Mutating a nanobody against a bacterial DUF2188 protein

The target, a bacterial DUF2188 domain-containing protein or possibly one domain of it: MEIVEIHSRDFWFKIVEFLQQNWALINVDESHKATIYFISDTSKVFDKITYSSKDEARNALRRNGFRRFAEDKEAQKFIDPPRPPYKIGNHPNGPRSSSGKFWLS

The starting nanobody, numbered sequentially along its chain: DVQLVESGGGVVQPGGSLRLSCVASGYTFSKLRLGWYRQAPGKEREKVAHIISSRFTDYADSAKGRFTISRDESKNTVYLQMNSLRPEDTAAYYCRARIPSTGREYWGQGTLVTVSS

Backbone model:
Amino acid sequence: MEIVEIHSRDFWFKIVEFLQQNWALINVDESHKATIYFISDTSKVFDKITYSSKDEARNALRRNGFRRFAEDKEAQKFIDPPRPPYKIGNHPNGPRSSSGKFWLS
Amino acid sequence: DVQLVESGGGVVQPGGSLRLSCVASGYTFSKLRLGWYRQAPGKEREKVAHIISSRFTDYADSAKGRFTISRDESKNTVYLQMNSLRPEDTAAYYCRARIPSTGREYWGQGTLVTVSS
């Protein structure tokens, strides 16, 4: 079972079908490319998308209905981010729930 | 261990209303993922409604527009308001709690709802 090393804890989240939680963390590499890792509420990394910058990755998250967890006090009361280790796996609702019905690049 | 106690079931005429209550104990109430399920005689248990918070609710198609799930943090209670009841709503209704981090789920013993003329 492959572990994905993600250092950021600046979570983004979206509530999808059956009240499942899609979480996201952005990892920026040395060339300033930003990979969004999508994480289930059971700490499985089920998808990833790379953008040319952190700002583009953040804009894509906002465009697709993700909210920054640190800015949502009601969500903080009722849900908690997935805990490491983050391992490659599948979303509980299957592939069609990975980033929503349609991902807007 | 989470304990769940349902109440509020009874016999009503078609078109009537009932409010089911489920008191939860044994865990931090706000962190429970709560829901109502039902099981009619000879049928499988089915989802009626789930709630994370007032902003995040989910309903079975059969319940939409007629049933409302809610929670009261001060009373550790989740409710199911059932309006416009039909004979096909006759079932044992069960409260369900799930702890998302562990996947553990807990069930109440159920409360009976009978809708008949």

All structures and binding effects here are computed, and only experiments could confirm them.

Problem: Does the variant with S53->F and F56->M, both in CDR2, improve binding?

Solution: No, it is a predicted regression. In the parent, S53 hydrogen-bonds to target E74 and lies against target F78, while F56 rests on target I15. The mutations remove a hydroxyl and an aromatic ring, but the variant has no reliable pose to show which matters.

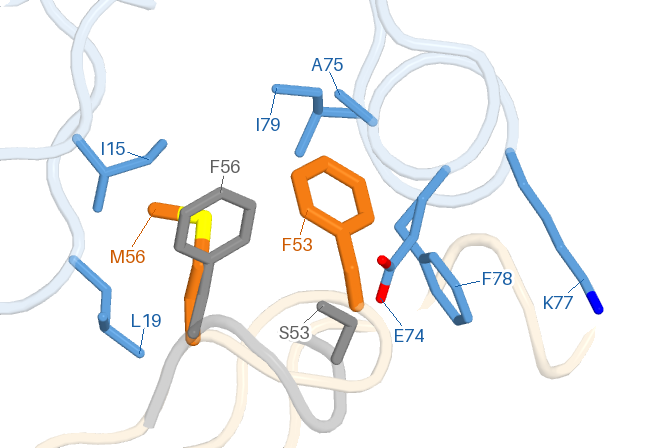
S53->F and F56->M overlaid on the parent's pose near target I15, E74 and F78, with old side chains gray, new ones orange and target residues blue. Dashes in these pictures mark polar contacts in a single prediction; the text counts only contacts that most of the models share.

Problem: With I52->N and T57->S in CDR2, is binding tightened or loosened?

Solution: Loosened, by the look of the prediction. The parent's I52 packs against target L19, which T57 only grazes. The variant cannot be placed with confidence, though a polar asparagine is plausibly a poorer neighbor for leucine.

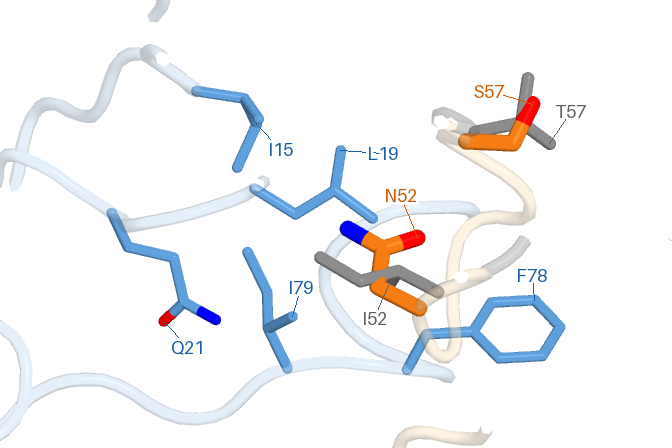
I52->N and T57->S overlaid on the parent's pose near target I15 and L19.

Problem: Verdict on R33->Q in CDR1 with S54->P in CDR2?

Solution: Highly beneficial, as modelled. R33 gives up its hydrogen bond to the backbone of target F18, and Q33 only brushes target L19, Q21 and D41. Where S54 skims target E74, P54 sits against target F78. Binder K31 also gains packing on F78, although S30 loses it and S53 loses its bond to E74. Proline may stiffen the loop while offering the aromatic ring a nonpolar surface, but the credit belongs to the pair. This variant becomes the parent.

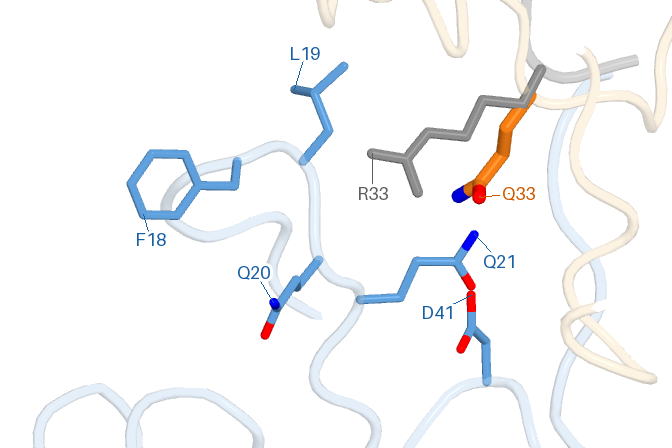
R33->Q beside target F18, L19, Q21 and D41.

Problem: Could S30->E in CDR1 and S53->I in CDR2 cost the binder some of its grip?

Solution: Yes, the predicted grip loosens greatly. In the parent, S30 hydrogen-bonds to the backbone of target K77, and S53 nestles against target F78. Larger side chains may crowd this helical stretch, though no trustworthy pose emerges to confirm it.

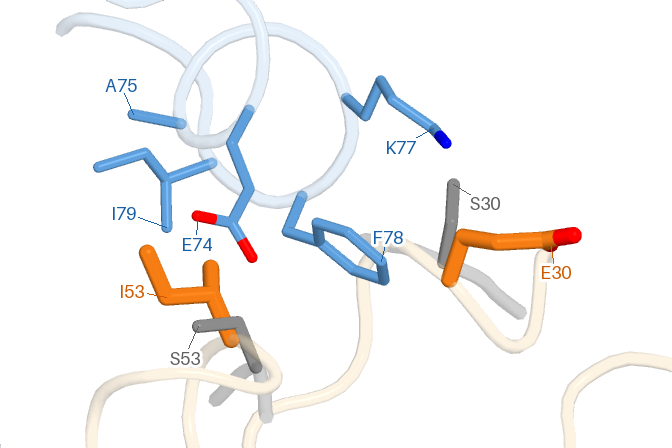
S30->E and S53->I near target E74, K77 and F78.

Problem: Do Q33->M in CDR1 and F56->L in CDR2 improve binding?

Solution: No, the prediction is a large regression. Q33 lightly touches target L19, Q21 and D41, and F56 covers target F13 and I15. Methionine lacks the polar amide and leucine the broad ring. With the variant's placement uncertain, either could be responsible.

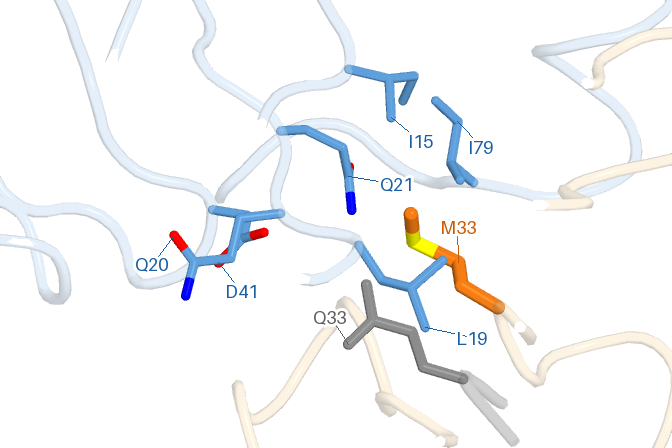
Q33->M near target L19, Q21 and D41.

Problem: With R98->A and I99->V in CDR3, is binding tightened or loosened?

Solution: Tightened considerably, the model suggests. R98 forms a salt bridge with target D41, whereas A98 packs against target F18 and L19. V99 just reaches L19, where I99 has no lasting contact. Binder Q33 gains packing on target F18, S30 on F78 and K31 on K77, while I52 and D58 leave L19. A small side chain probably lets the nonpolar patch come closer, which may be worth more than the salt bridge. Both mutations enter the parent, their separate effects unknown.

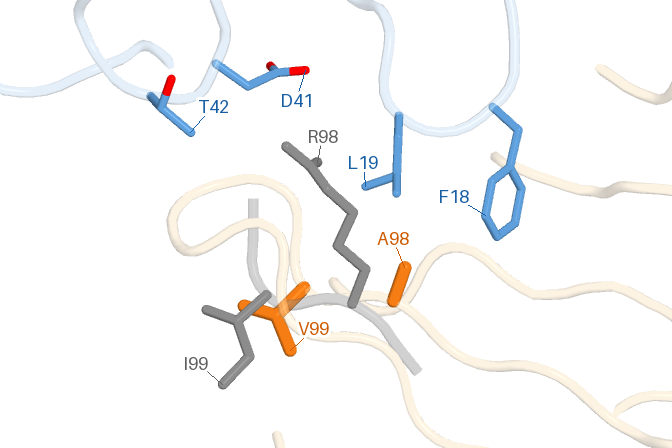
R98->A and I99->V beside target F18, L19 and D41.

Problem: Verdict on S30->N in CDR1 with A98->M in CDR3?

Solution: Strongly detrimental in the prediction. N30 keeps the serine's contacts with target K77 and F78, but M98 loses the alanine's packing on target F18 and L19. The binder shifts, bringing I52 and D58 back to L19, while K31 loses its packing on target K77 and F78 and its bond to the I79 backbone. Position 98 seems to need smallness as well as nonpolar character.

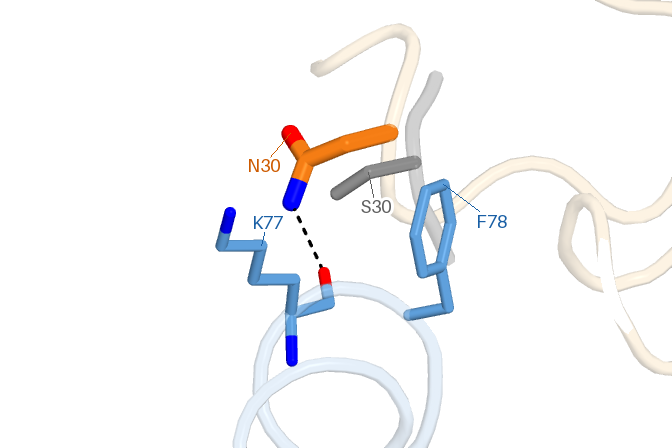
S30->N beside target K77 and F78.

Problem: Could K31->D in CDR1 and H50->W in CDR2 weaken the binder's grip?

Solution: Yes, a much looser grip is expected, with no dependable pose. The parent's K31 hydrogen-bonds to the backbone of target Q76, K77 and I79 and forms a salt bridge with D80. Aspartate would bring a like charge toward D80, and tryptophan may be too bulky where H50 meets target F18.

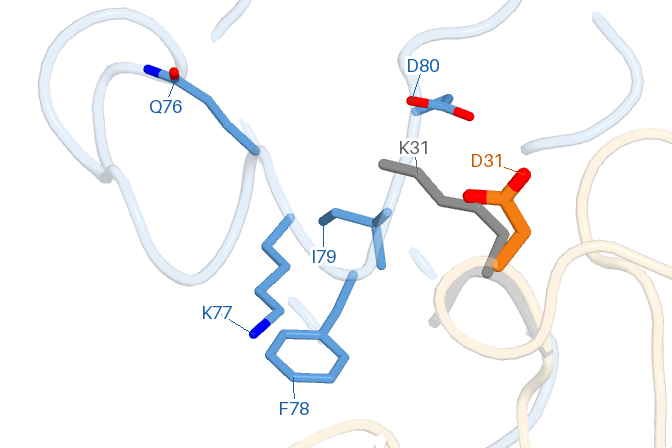
K31->D overlaid on the parent's pose near target Q76, K77, I79 and D80.

Problem: Is the CDR1 variant with K31->Y and Q33->L an improvement?

Solution: No, it is computed to be far worse, and its pose is unresolved. Tyrosine cannot reproduce K31's charge pairing with target D80. In this parent, Q33 packs on target F18 and hydrogen-bonds to Q21 and the L19 backbone. A leucine side chain offers no such bonds, so polar chemistry may matter at both positions.

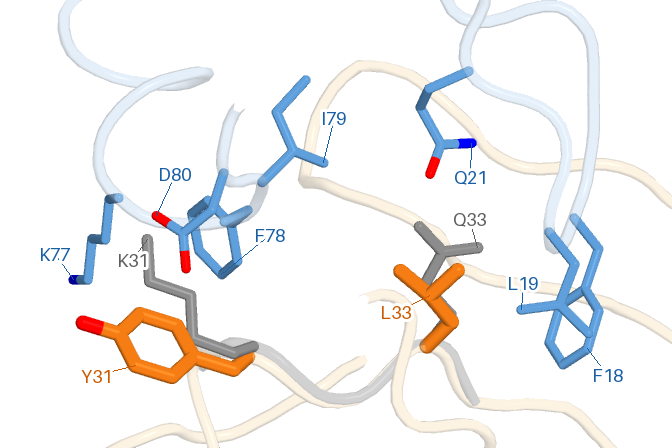
K31->Y and Q33->L overlaid on the parent's pose near target L19, Q21 and D80.

Problem: With S53->F in CDR2 and T102->S in CDR3, does binding tighten or loosen?

Solution: It loosens, according to the model. F53 keeps the packing on target E74 and F78 and adds I15, but lacks the hydrogen bond that S53 makes to E74 in this parent. Binder I52 loses target I15, and backbone-mediated bonds from K31 to target I79 and R55 to E74 disappear. Position 102 only grazes target T42 either way, so the ring probably displaces more than it contributes.

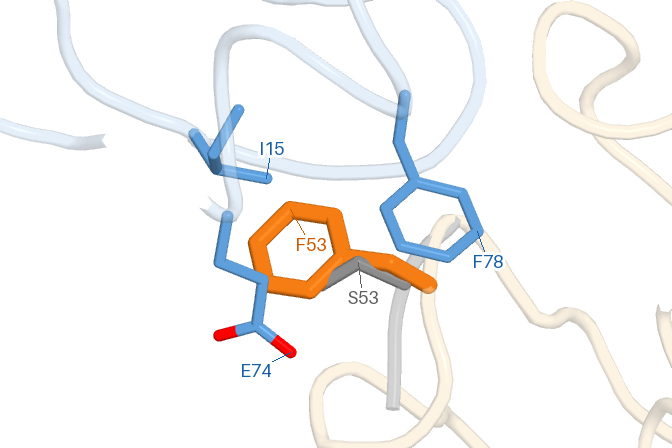
S53->F beside target I15, E74 and F78.

Problem: Verdict on F56->V in CDR2 with G103->E in CDR3?

Solution: Very detrimental, by prediction. F56 lies across target I15 and E17, a stretch of strand that valine may be too short to cover. G103 has no steady contact, but replacing glycine can restrict a loop's shape. Without a credible pose, both explanations stay open.

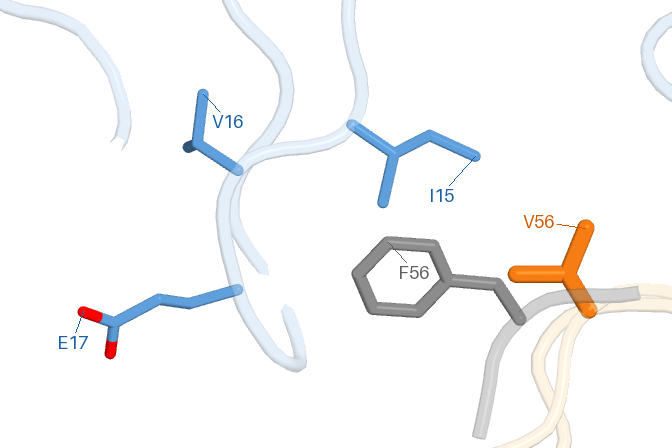
F56->V near target I15, V16 and E17.

Problem: Could L34->Q in CDR1 and F56->L in CDR2 cost the binder some grip?

Solution: Yes, the modelled grip slackens sharply. L56 retains target I15 but loses E17, which binder I52 picks up. Position 34 hardly touches target F18 before or after, yet S30 loses target F78 and K31 its bonds to the K77 and I79 backbone. L34 typically points into a nanobody's core, so glutamine may unsettle CDR1 from within.

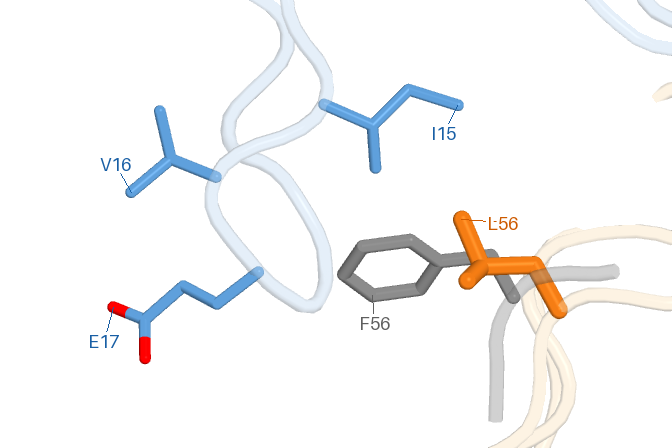
F56->L beside target I15, V16 and E17.

Problem: Do K31->S in CDR1 and I52->W in CDR2 make a better binder?

Solution: No, they bring a steep predicted regression and leave the pose in doubt. Serine has neither the reach nor the charge that K31 uses along target Q76 to D80. Tryptophan may also overfill the space where I52 now meets target I15.

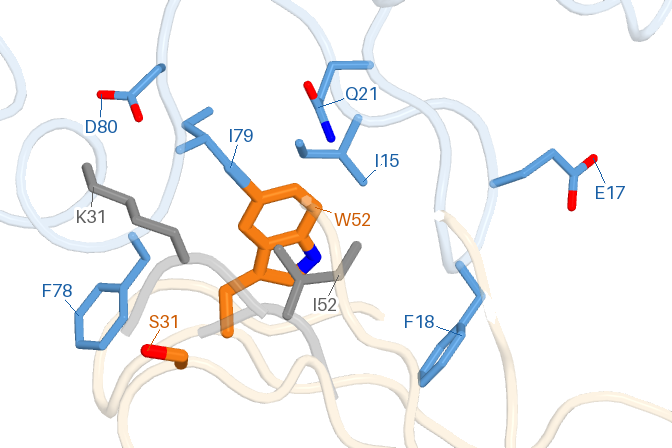
K31->S and I52->W near target I15, F78 and D80.

Problem: With Q33->R in CDR1 and F56->Y in CDR2, is binding tightened or loosened?

Solution: Greatly loosened, the computation suggests. The restored R33 forms a salt bridge with target D41 in place of the glutamine's contacts with F18, L19 and Q21. Y56 keeps target I15 but not E17. Binder A98 also loses F18 and L19, and K31 its bond to target I79. As with R98, an arginine paired with D41 may hold the nonpolar patch away.

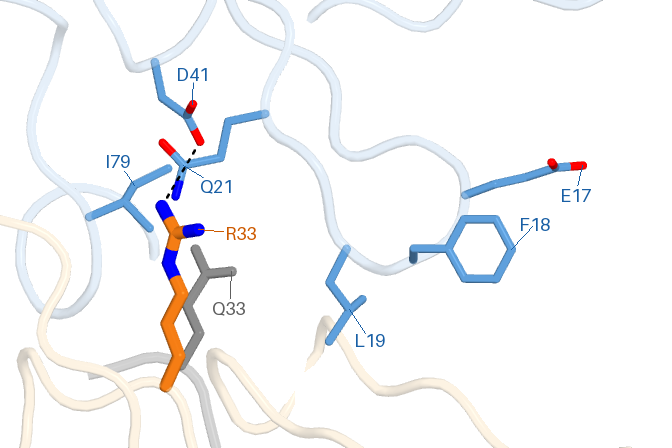
Q33->R beside target F18, L19, Q21 and D41.

Problem: Verdict on K31->V in CDR1 with F56->Y in CDR2?

Solution: Severely detrimental, as computed, with no convincing pose. Valine cannot supply the lysine's charged tip for target D80 or the neighboring backbone. Tyrosine adds a hydroxyl to the ring resting on target I15 and E17, and its own effect cannot be separated out.

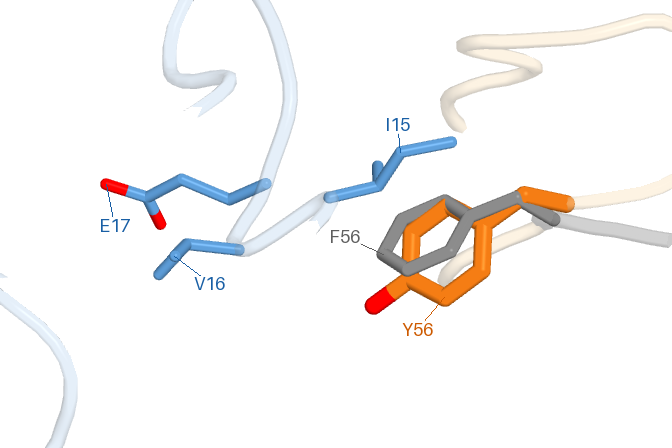
F56->Y overlaid on the parent's pose near target I15, V16 and E17.

Problem: Could R55->N and F56->R in CDR2 loosen the binder's hold?

Solution: Yes, the predicted hold is far weaker. R55 forms salt bridges with target D72 and E74 despite sitting near the like-charged R67, whereas N55 makes no lasting contact. R56 trades the ring's packing for hydrogen bonds to the backbone of target I15 and V16. The binder shifts, D58 approaches the like-charged target E17, and S30 loses target K77 and F78. The new bonds apparently cannot replace the lost anchors.

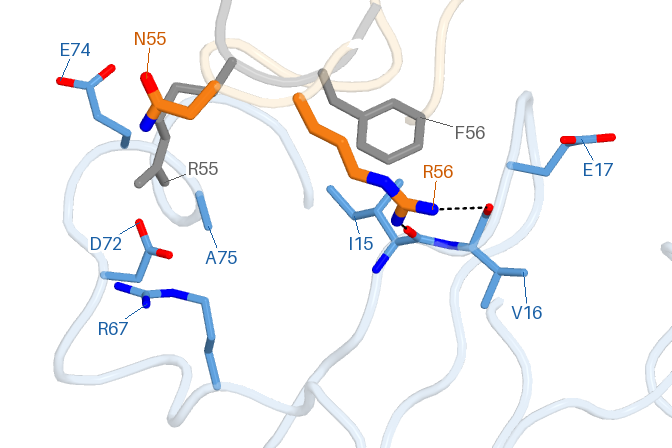
R55->N and F56->R near target I15, V16, D72 and E74.

Problem: Does the CDR3 variant with R96->A and A98->D improve binding?

Solution: No, a major regression is predicted, and the binder finds no assured placement. R96 packs against target F18, and A98 against F18 and L19. Shortening the first probably removes cover from this patch, while aspartate would press a charge against it.

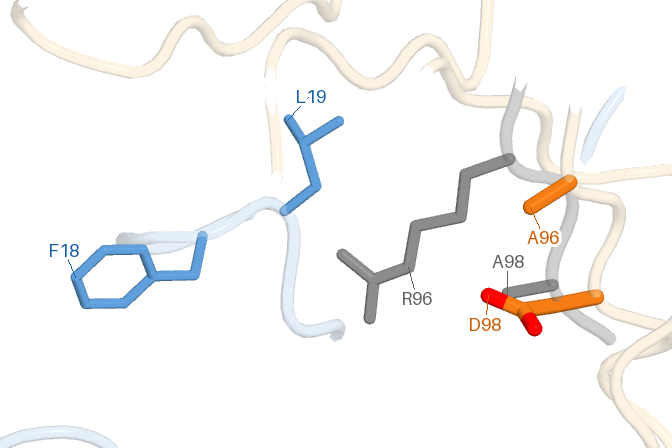
R96->A and A98->D near target F18 and L19.

Problem: With Q33->D in CDR1 and S53->D in CDR2, is binding tightened or loosened?

Solution: Much loosened, going by the model, which settles on no pose. Aspartate cannot donate hydrogen bonds as Q33 can near target L19 and Q21. At position 53, it would replace a hydroxyl bonded to target E74 with a charge likely to repel it.

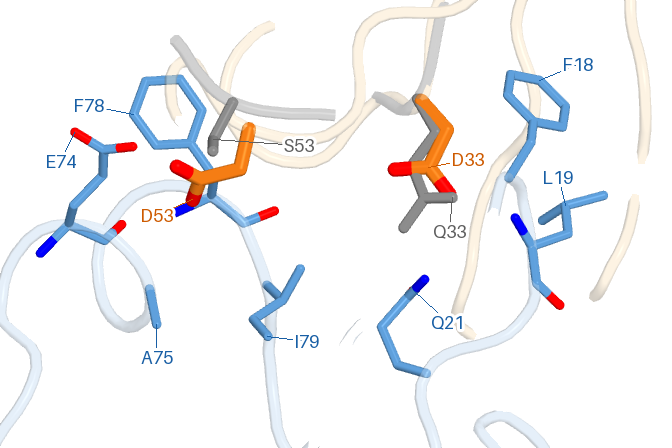
Q33->D and S53->D overlaid on the parent's pose near target L19, Q21 and E74.

The best design carries R33->Q, S54->P, R98->A and I99->V. It has a confidently modelled interface and is predicted to bind far better than the start.

Its sequence: DVQLVESGGGVVQPGGSLRLSCVASGYTFSKLQLGWYRQAPGKEREKVAHIISPRFTDYADSAKGRFTISRDESKNTVYLQMNSLRPEDTAAYYCRAAVPSTGREYWGQGTLVTVSS

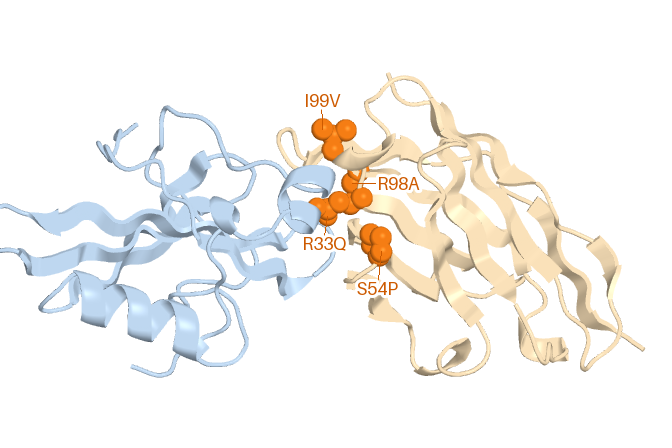
The final complex, with the target pale blue, the binder pale orange and side chains that differ from the start as orange spheres.

What does this target want from a binder? Around target F78, the predictions favor small serines at binder positions 30 and 53 and proline at 54, supported by framework R71 and E73. They favor long, positive side chains on either side: K31 for target D80 and the nearby backbone, and R55 for target D72 and E74.

At target F18 and L19, they favor a small, nonpolar A98 and a neutral, hydrogen-bonding Q33, with binder H50, R96, P100 and E105 completing the cover. Along the strand at target I15, they favor isoleucine at 52 and phenylalanine at 56.

The predictions argue against bulk at 53 or 98, arginine at 33 or 98 even when it pairs with target D41, acidic residues facing target E74 or D80, and replacing K31 or F56. Because every mutation comes with a partner, these preferences are inferences from pairs.